Mutational analysis of a minibinder against a Methylobacterium helix-turn-helix regulator

The target was a helix-turn-helix transcriptional regulator from an unclassified Methylobacterium, or possibly one domain of it. The site comprised a helix near its N-terminus, an exposed strand and the C-terminal stretch that follows. All structures and binding effects described here were computed from modelled interfaces, and none was measured.

Target sequence: MITPAQCRAARALLDWSREQLATAARIGLRTLVDFERGARDPHHATLEAIERALGEAGVTTDLSKGNGLGVRLIGVDPALQEHVE

Starting design, a 93-residue minibinder: SKKWKRYTFDGDKTIKYVDDDGLEITVTADKKDDNKVTLTIIFVKPKDGKKKTHKFTATFVNAKKEDIKVEIGGDIVKNTDPNGNAVAFVFDD

A model of the two together, with the target as the first chain:
Amino acid sequence: MITPAQCRAARALLDWSREQLATAARIGLRTLVDFERGARDPHHATLEAIERALGEAGVTTDLSKGNGLGVRLIGVDPALQEHVE
Amino acid sequence: SKKWKRYTFDGDKTIKYVDDDGLEITVTADKKDDNKVTLTIIFVKPKDGKKKTHKFTATFVNAKKEDIKVEIGGDIVKNTDPNGNAVAFVFDD
Repeated sequence: MITPAQCRAARALLDWSREQLATAARIGLRTLVDFERGARDPHHATLEAIERALGEAGVTTDLSKGNGLGVRLIGVDPALQEHVE
Repeated sequence: SKKWKRYTFDGDKTIKYVDDDGLEITVTADKKDDNKVTLTIIFVKPKDGKKKTHKFTATFVNAKKEDIKVEIGGDIVKNTDPNGNAVAFVFDD
């Protein structure tokens, strides 16, 4: 599932404001702001709505399985590797 | 609104960025052949006497090192080729 950090990066790829993503996902702006701040565990339907809206815009997070830190527009073949020391 | 710093690779130059919280970002490019470039993006932040590191790579096909645009906005690195292909990576503290 998408993380707050991935959501911020996805908006950066699209050059979207929080308002634009909230509109596309059909969620409240406050809901998105609280999600991105990590203020509470989001409802599952909220995560699905965000991922659907991003996917319809061409953004996927599947390339960062296990760490949730990278996002992609279509046409890049990234090799993703997280390393924590 | 956020501010983005924009970079390109000029010769063999490594892109380095440090923010006010001590997050260090390094972006390097390695030419695999005439048609491929692999970026390595490293985030490092000191935490409790240790360091937290995130390392990502991305390979752009049909692209040259000098054509990659790198944009850094806080803890986010966005990398774009002239064909509109893009990838972004984020540091998760």

In the starting model, the binder's last strand paired with the target's strand through backbone hydrogen bonds, from Ala86 to target Leu73, Ala88 to target Val71 and Val90 to target Leu69. Binder Asp75, Ile76 and Lys78 faced the helix, while the strand carrying binder His54 to Phe60 lay along the C-terminal stretch. Each variant was made from, and compared with, the current lead, initially the starting design.

The first variant combined T57F, T59P and I76D, and the modelled interface deteriorated sharply. No reliable complex was obtained. Binder Thr57 had hydrogen-bonded to target Ala79, Thr59 had grazed the C-terminal stretch, and Ile76 had rested on target Arg8, Ala9 and Ala12. A proline within a strand and a charge on a largely nonpolar patch were both plausible causes.

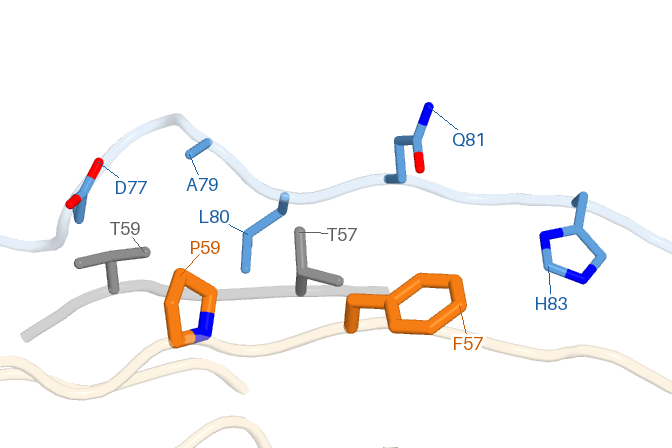
T57F and T59P near target Asp77, Ala79 and Leu80, with old side chains in gray, new ones in orange and target residues in blue. Here and below, any dashes link polar atoms that lie close in one sampled model; only those that persist from model to model count as bonds in the text.

With T59N, I76W and F89Y, the predicted effect was negative. Binder Trp76 kept target Ala12 but not Arg8 or Ala9, and Asn59 found no stable partner. Binder Tyr89 only brushed the target strand, whereas Phe89 had packed against target Gly70 and Leu80. Binder Trp4 also lost target Ala12, and hydrogen bonds to target Ala79 and Glu82 disappeared. The bulky indole may have fitted the helix less well than isoleucine.

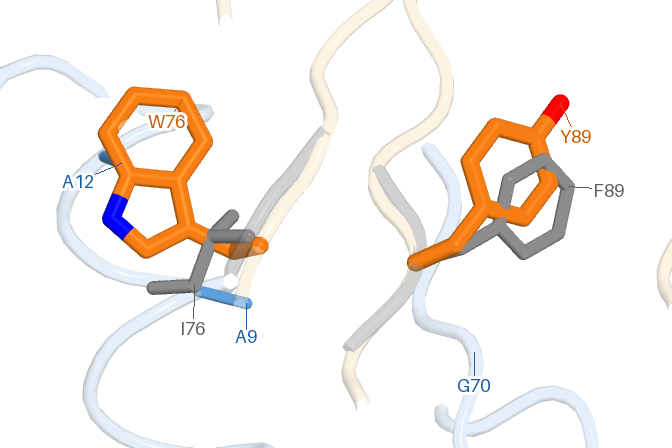
F89Y and I76W with target Ala9, Ala12 and Gly70, the old binder overlaid on the new pose.

The variant carrying F56M, D75E and G84L was expected to be a much weaker binder. It had no dependable placement on the target. In the lead, binder Phe56 lay against target Leu69 and Leu80, Asp75 formed a salt bridge with target Arg8, and Gly84 sat at the edge of target Leu73. Glutamate preserved the charge but lengthened its reach, and leucine added bulk where there had been no side chain; their effects could not be separated.

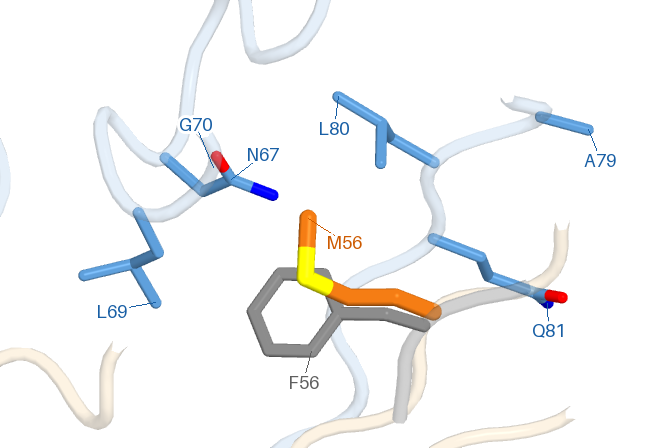
F56M, overlaid on the earlier pose, near target Leu69 and Leu80.

F56N, I76R and A86W together had a strongly negative predicted effect, and the binding mode became uncertain. The mutations put a polar group where binder Phe56 had met two leucines, a positive charge beside target Arg8, and a large ring where binder Ala86 had packed against target Leu73. Any of these could have disturbed the fit.

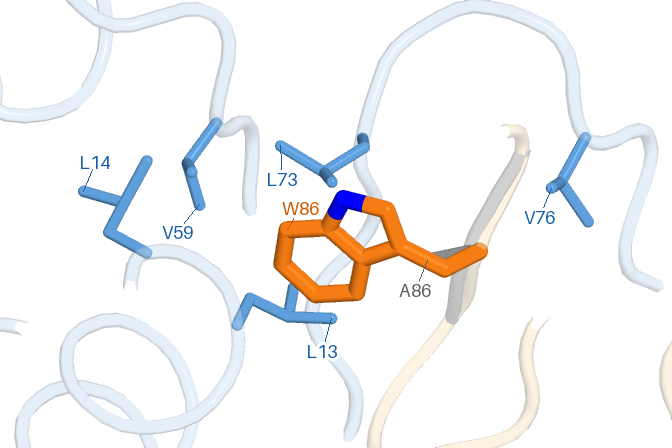
A86W, overlaid on the earlier pose, among target Leu13, Leu14, Leu73 and Val76.

The single mutation K51Q left the modelled interface about as good as before. Binder Lys51 had only skimmed target Glu85, and Gln51 made no lasting contact. The hydrogen bond from binder His54 to target Glu82 was also lost, suggesting that these peripheral polar contacts contributed little. The mutation was not retained.

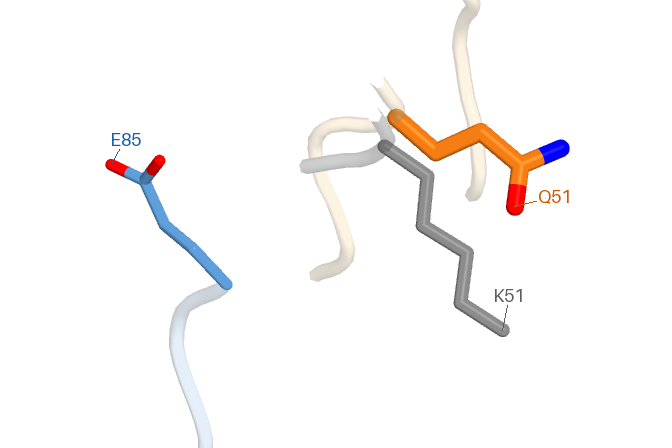
K51Q beside target Glu85.

F56V, V87A and A88V gave a variant expected to be a weaker binder. Binder Val88 kept its backbone bond to target Val71 and its contact with Leu13, and added packing on target Ala9 and Val71. However, binder Ala87 lost the contact that valine had made with target Arg72, and Val56 merely grazed target Gln81. Contacts with target Leu13 (from binder Lys78), Pro78 and Glu82 were lost too. The extra packing at position 88 thus did not ensure a better interface overall.

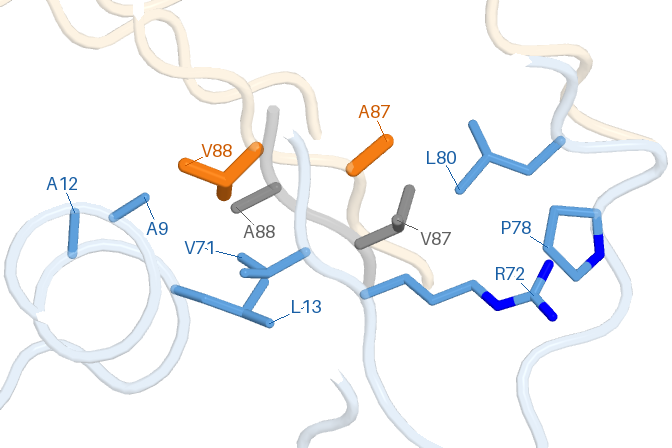
A88V and V87A with target Ala9, Leu13, Val71 and Arg72.

For F56L, N85Q and F89H, the predicted effect was roughly neutral. Binder Leu56 left the target's leucines and lightly touched Asn67, while binder His89 kept target Gly70 but not Leu80. Binder Gln85 reached target Val76 and Leu80 in place of Gly75, and binder Phe60 lost Val76. Gains and losses may have balanced, and neither replaced phenylalanine appeared indispensable. The lead was unchanged.

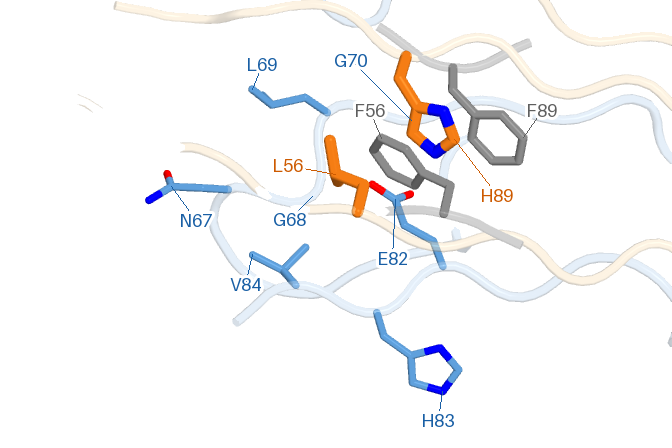
F56L and F89H near target Asn67, Leu69 and Gly70.

When K55R, I76S and A86I were introduced, the modelled interface deteriorated severely, leaving no credible pose. Binder Lys55 had been only loosely associated with target Gln81 to His83, and arginine conserved its charge. The likelier causes were serine, which removed nonpolar surface facing the helix, and isoleucine, which added a branched side chain next to target Leu73.

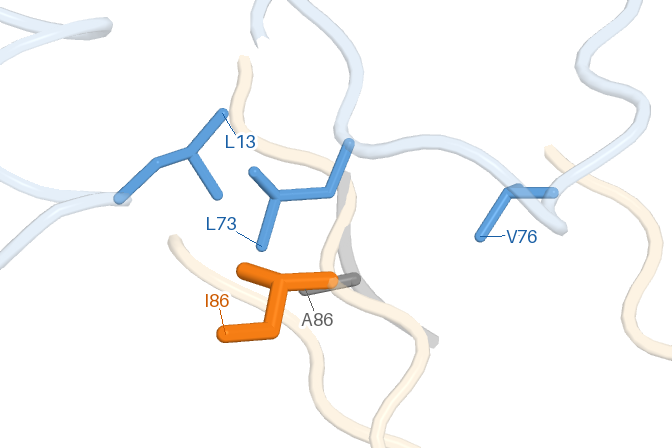
A86I, overlaid on the earlier pose, with target Leu13, Leu73 and Val76.

The combination of N85K, A86P and A88V was also expected to be a far weaker binder. All three lay in the pairing strand, where binder Asn85 had touched target Gly75 and the alanines had bonded to target Leu73 and Val71. Proline has no backbone NH and distorts strands, so it may have broken the pairing, although no trustworthy complex was available to confirm this.

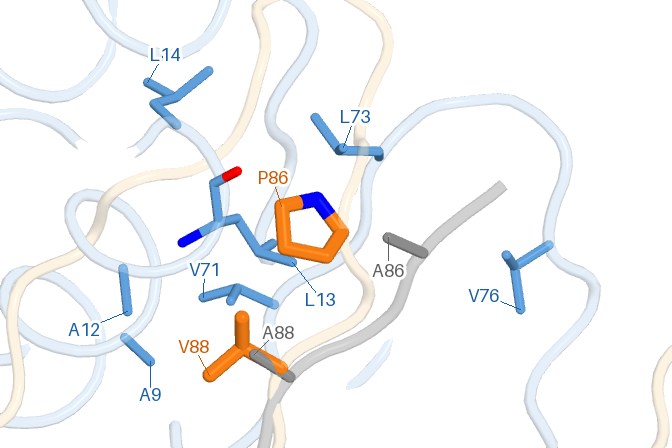
A88V and A86P, overlaid on the earlier pose, with target Leu13, Val71 and Leu73.

T59Y, K78F and A88S produced a large negative predicted effect and no well-defined complex. Binder Lys78 had hydrogen-bonded to the backbone of target Ala12 while packing against Leu13, and a phenylalanine side chain cannot supply that bond. Serine at binder position 88 placed a hydroxyl by the same leucine, and tyrosine enlarged the marginal contact at position 59. No single cause could be assigned.

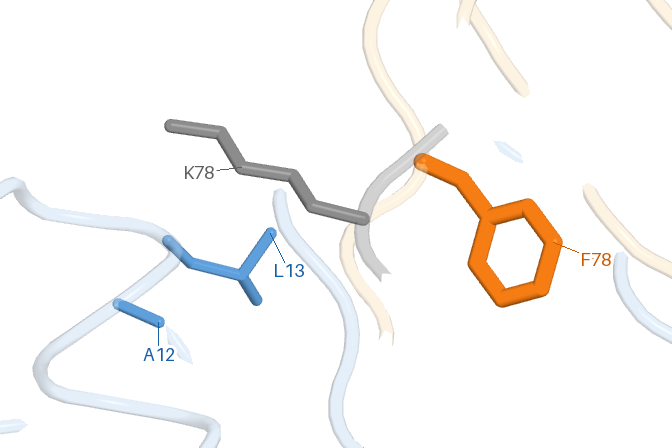
K78F, overlaid on the earlier pose, beside target Ala12 and Leu13.

A86Y was tested alone, and the modelled interface deteriorated greatly. The close packing and backbone bond between binder Ala86 and target Leu73 gave way to an unresolved pose. Strand pairing probably left too little room for a ring here, consistent with the earlier variants containing tryptophan, isoleucine or proline at this position.

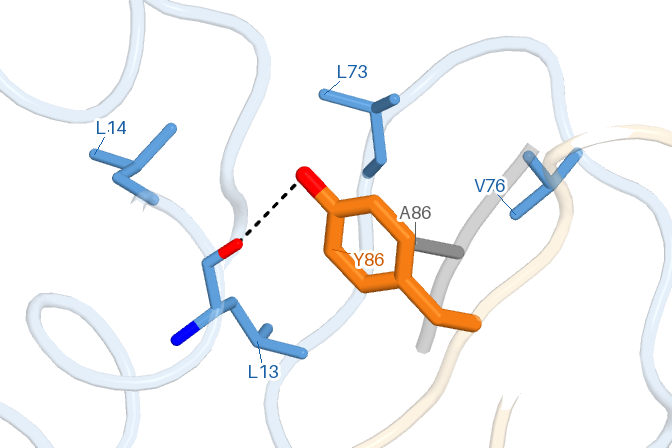
A86Y among target Leu13, Leu14, Leu73 and Val76.

A58G, another single mutation, was expected to yield a much weaker binder, which could not be positioned reliably. Binder Ala58 had packed against target Pro78. That small contact hardly explained so large an effect, and the flexibility of glycine may also have destabilized the binder's own strand.

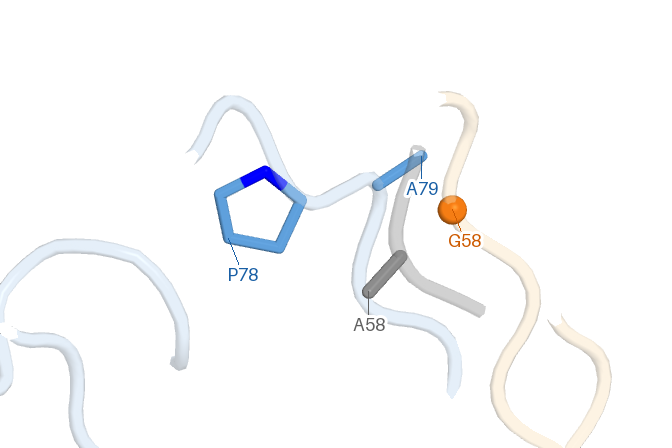
A58G, overlaid on the earlier pose, next to target Pro78 and Ala79.

The predicted effect of K55Y, D75Y and K78E was strongly negative, with no convincing binding mode. Besides altering the slight contact at binder position 55, the set removed the charge that paired with target Arg8 and replaced the lysine that bonded to target Ala12. Glutamate cannot ordinarily donate a hydrogen bond to a backbone carbonyl, so both polar links to the helix were probably forfeited.

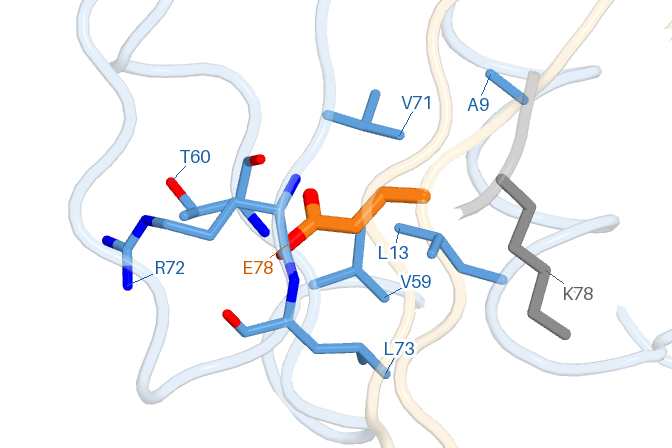
K78E, overlaid on the earlier pose, with target Ala9, Leu13 and Val71.

With A88F alone, the modelled interface deteriorated markedly, and the pose was no longer dependable. Binder Ala88 had fitted against target Leu13 while bonding to the backbone of Val71. Valine had been accommodated here in one earlier variant, but a phenyl ring was probably too large for the space between the target's helix and strand.

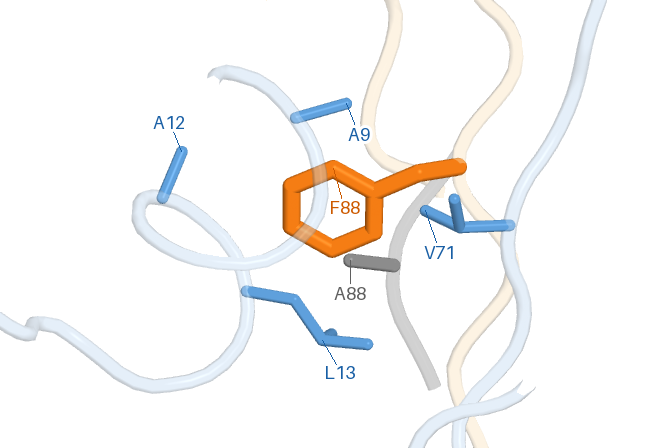
A88F with target Ala9, Ala12, Leu13 and Val71.

I41A, F56L and D92E were then combined, and the modelled interface improved. Binder Glu92 still packed on target Ala5 and, in place of the Leu69 contact, hydrogen-bonded to target Thr3, plausibly through its longer reach. Binder Leu56 kept target Leu69 and exchanged Leu80 for Gly68, and the bond from binder His54 to target Glu82 was lost. Binder position 41 had no steady target contact before or after. The gain could not be attributed to one mutation, and the variant became the current lead with all three.

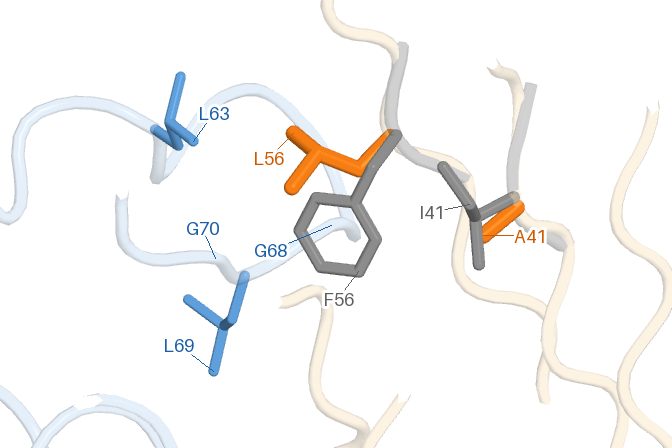
F56L and I41A with target Leu63, Gly68 and Leu69, the old binder overlaid on the new pose.

Adding L56V to this lead gave a design expected to be a stronger binder. Binder Val56 kept target Gly68 but released Leu69, and the pose shifted so that neighbouring Lys55 formed backbone hydrogen bonds with target Asn67 and Gly68. The shorter, strand-favoring valine may have let the backbones approach. Valine had appeared here earlier in a variant predicted to be weaker, so either the accompanying mutations masked its benefit or the benefit depended on the new background. The mutation was retained.

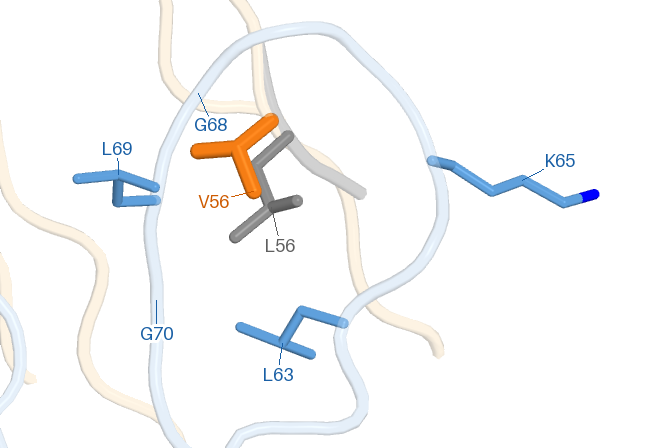
L56V near target Leu63, Gly68 and Leu69.

This variant was the best overall. It differed from the start by I41A, F56V and D92E, had a confidently modelled interface, and was expected to be a much stronger binder.

Final design: SKKWKRYTFDGDKTIKYVDDDGLEITVTADKKDDNKVTLTAIFVKPKDGKKKTHKVTATFVNAKKEDIKVEIGGDIVKNTDPNGNAVAFVFED

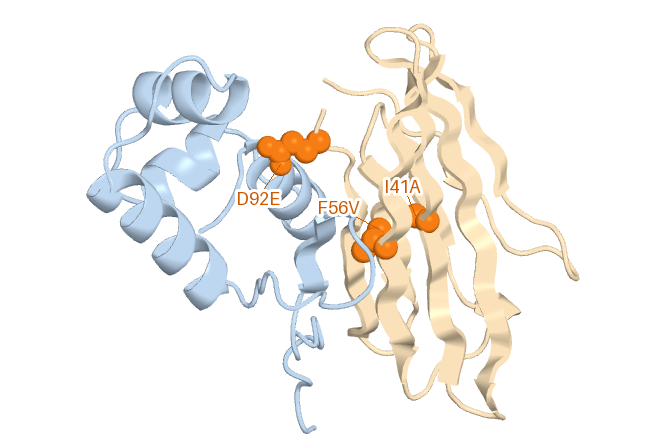
The final complex, with the target in pale blue, the binder in pale orange and the side chains that differ from the start as orange spheres.

Overall, the predictions favored a binder strand paired through positions 86, 88 and 90 with target Leu73, Val71 and Leu69. Alanine suited 86 and 88 and valine served at 90, while binder Val87 and Phe89 packed against target Leu63. Against the helix, the favored design kept an acidic Asp75 for target Arg8, an aliphatic Ile76 over target Ala9 and Ala12, and Lys78 as a donor to the backbone of target Ala12, although these three were changed only in combination with other mutations. A compact valine at binder position 56, alongside backbone bonds to target Asn67 and Gly68, was favored over leucine, and glutamate at 92 could reach target Thr3. The polar contacts with the target's extreme C-terminus appeared dispensable. The clearest things to avoid were aromatic rings at binder positions 86 and 88 and glycine at 58, with less direct evidence against proline in the interface strands and against polar, charged or very bulky residues at 76.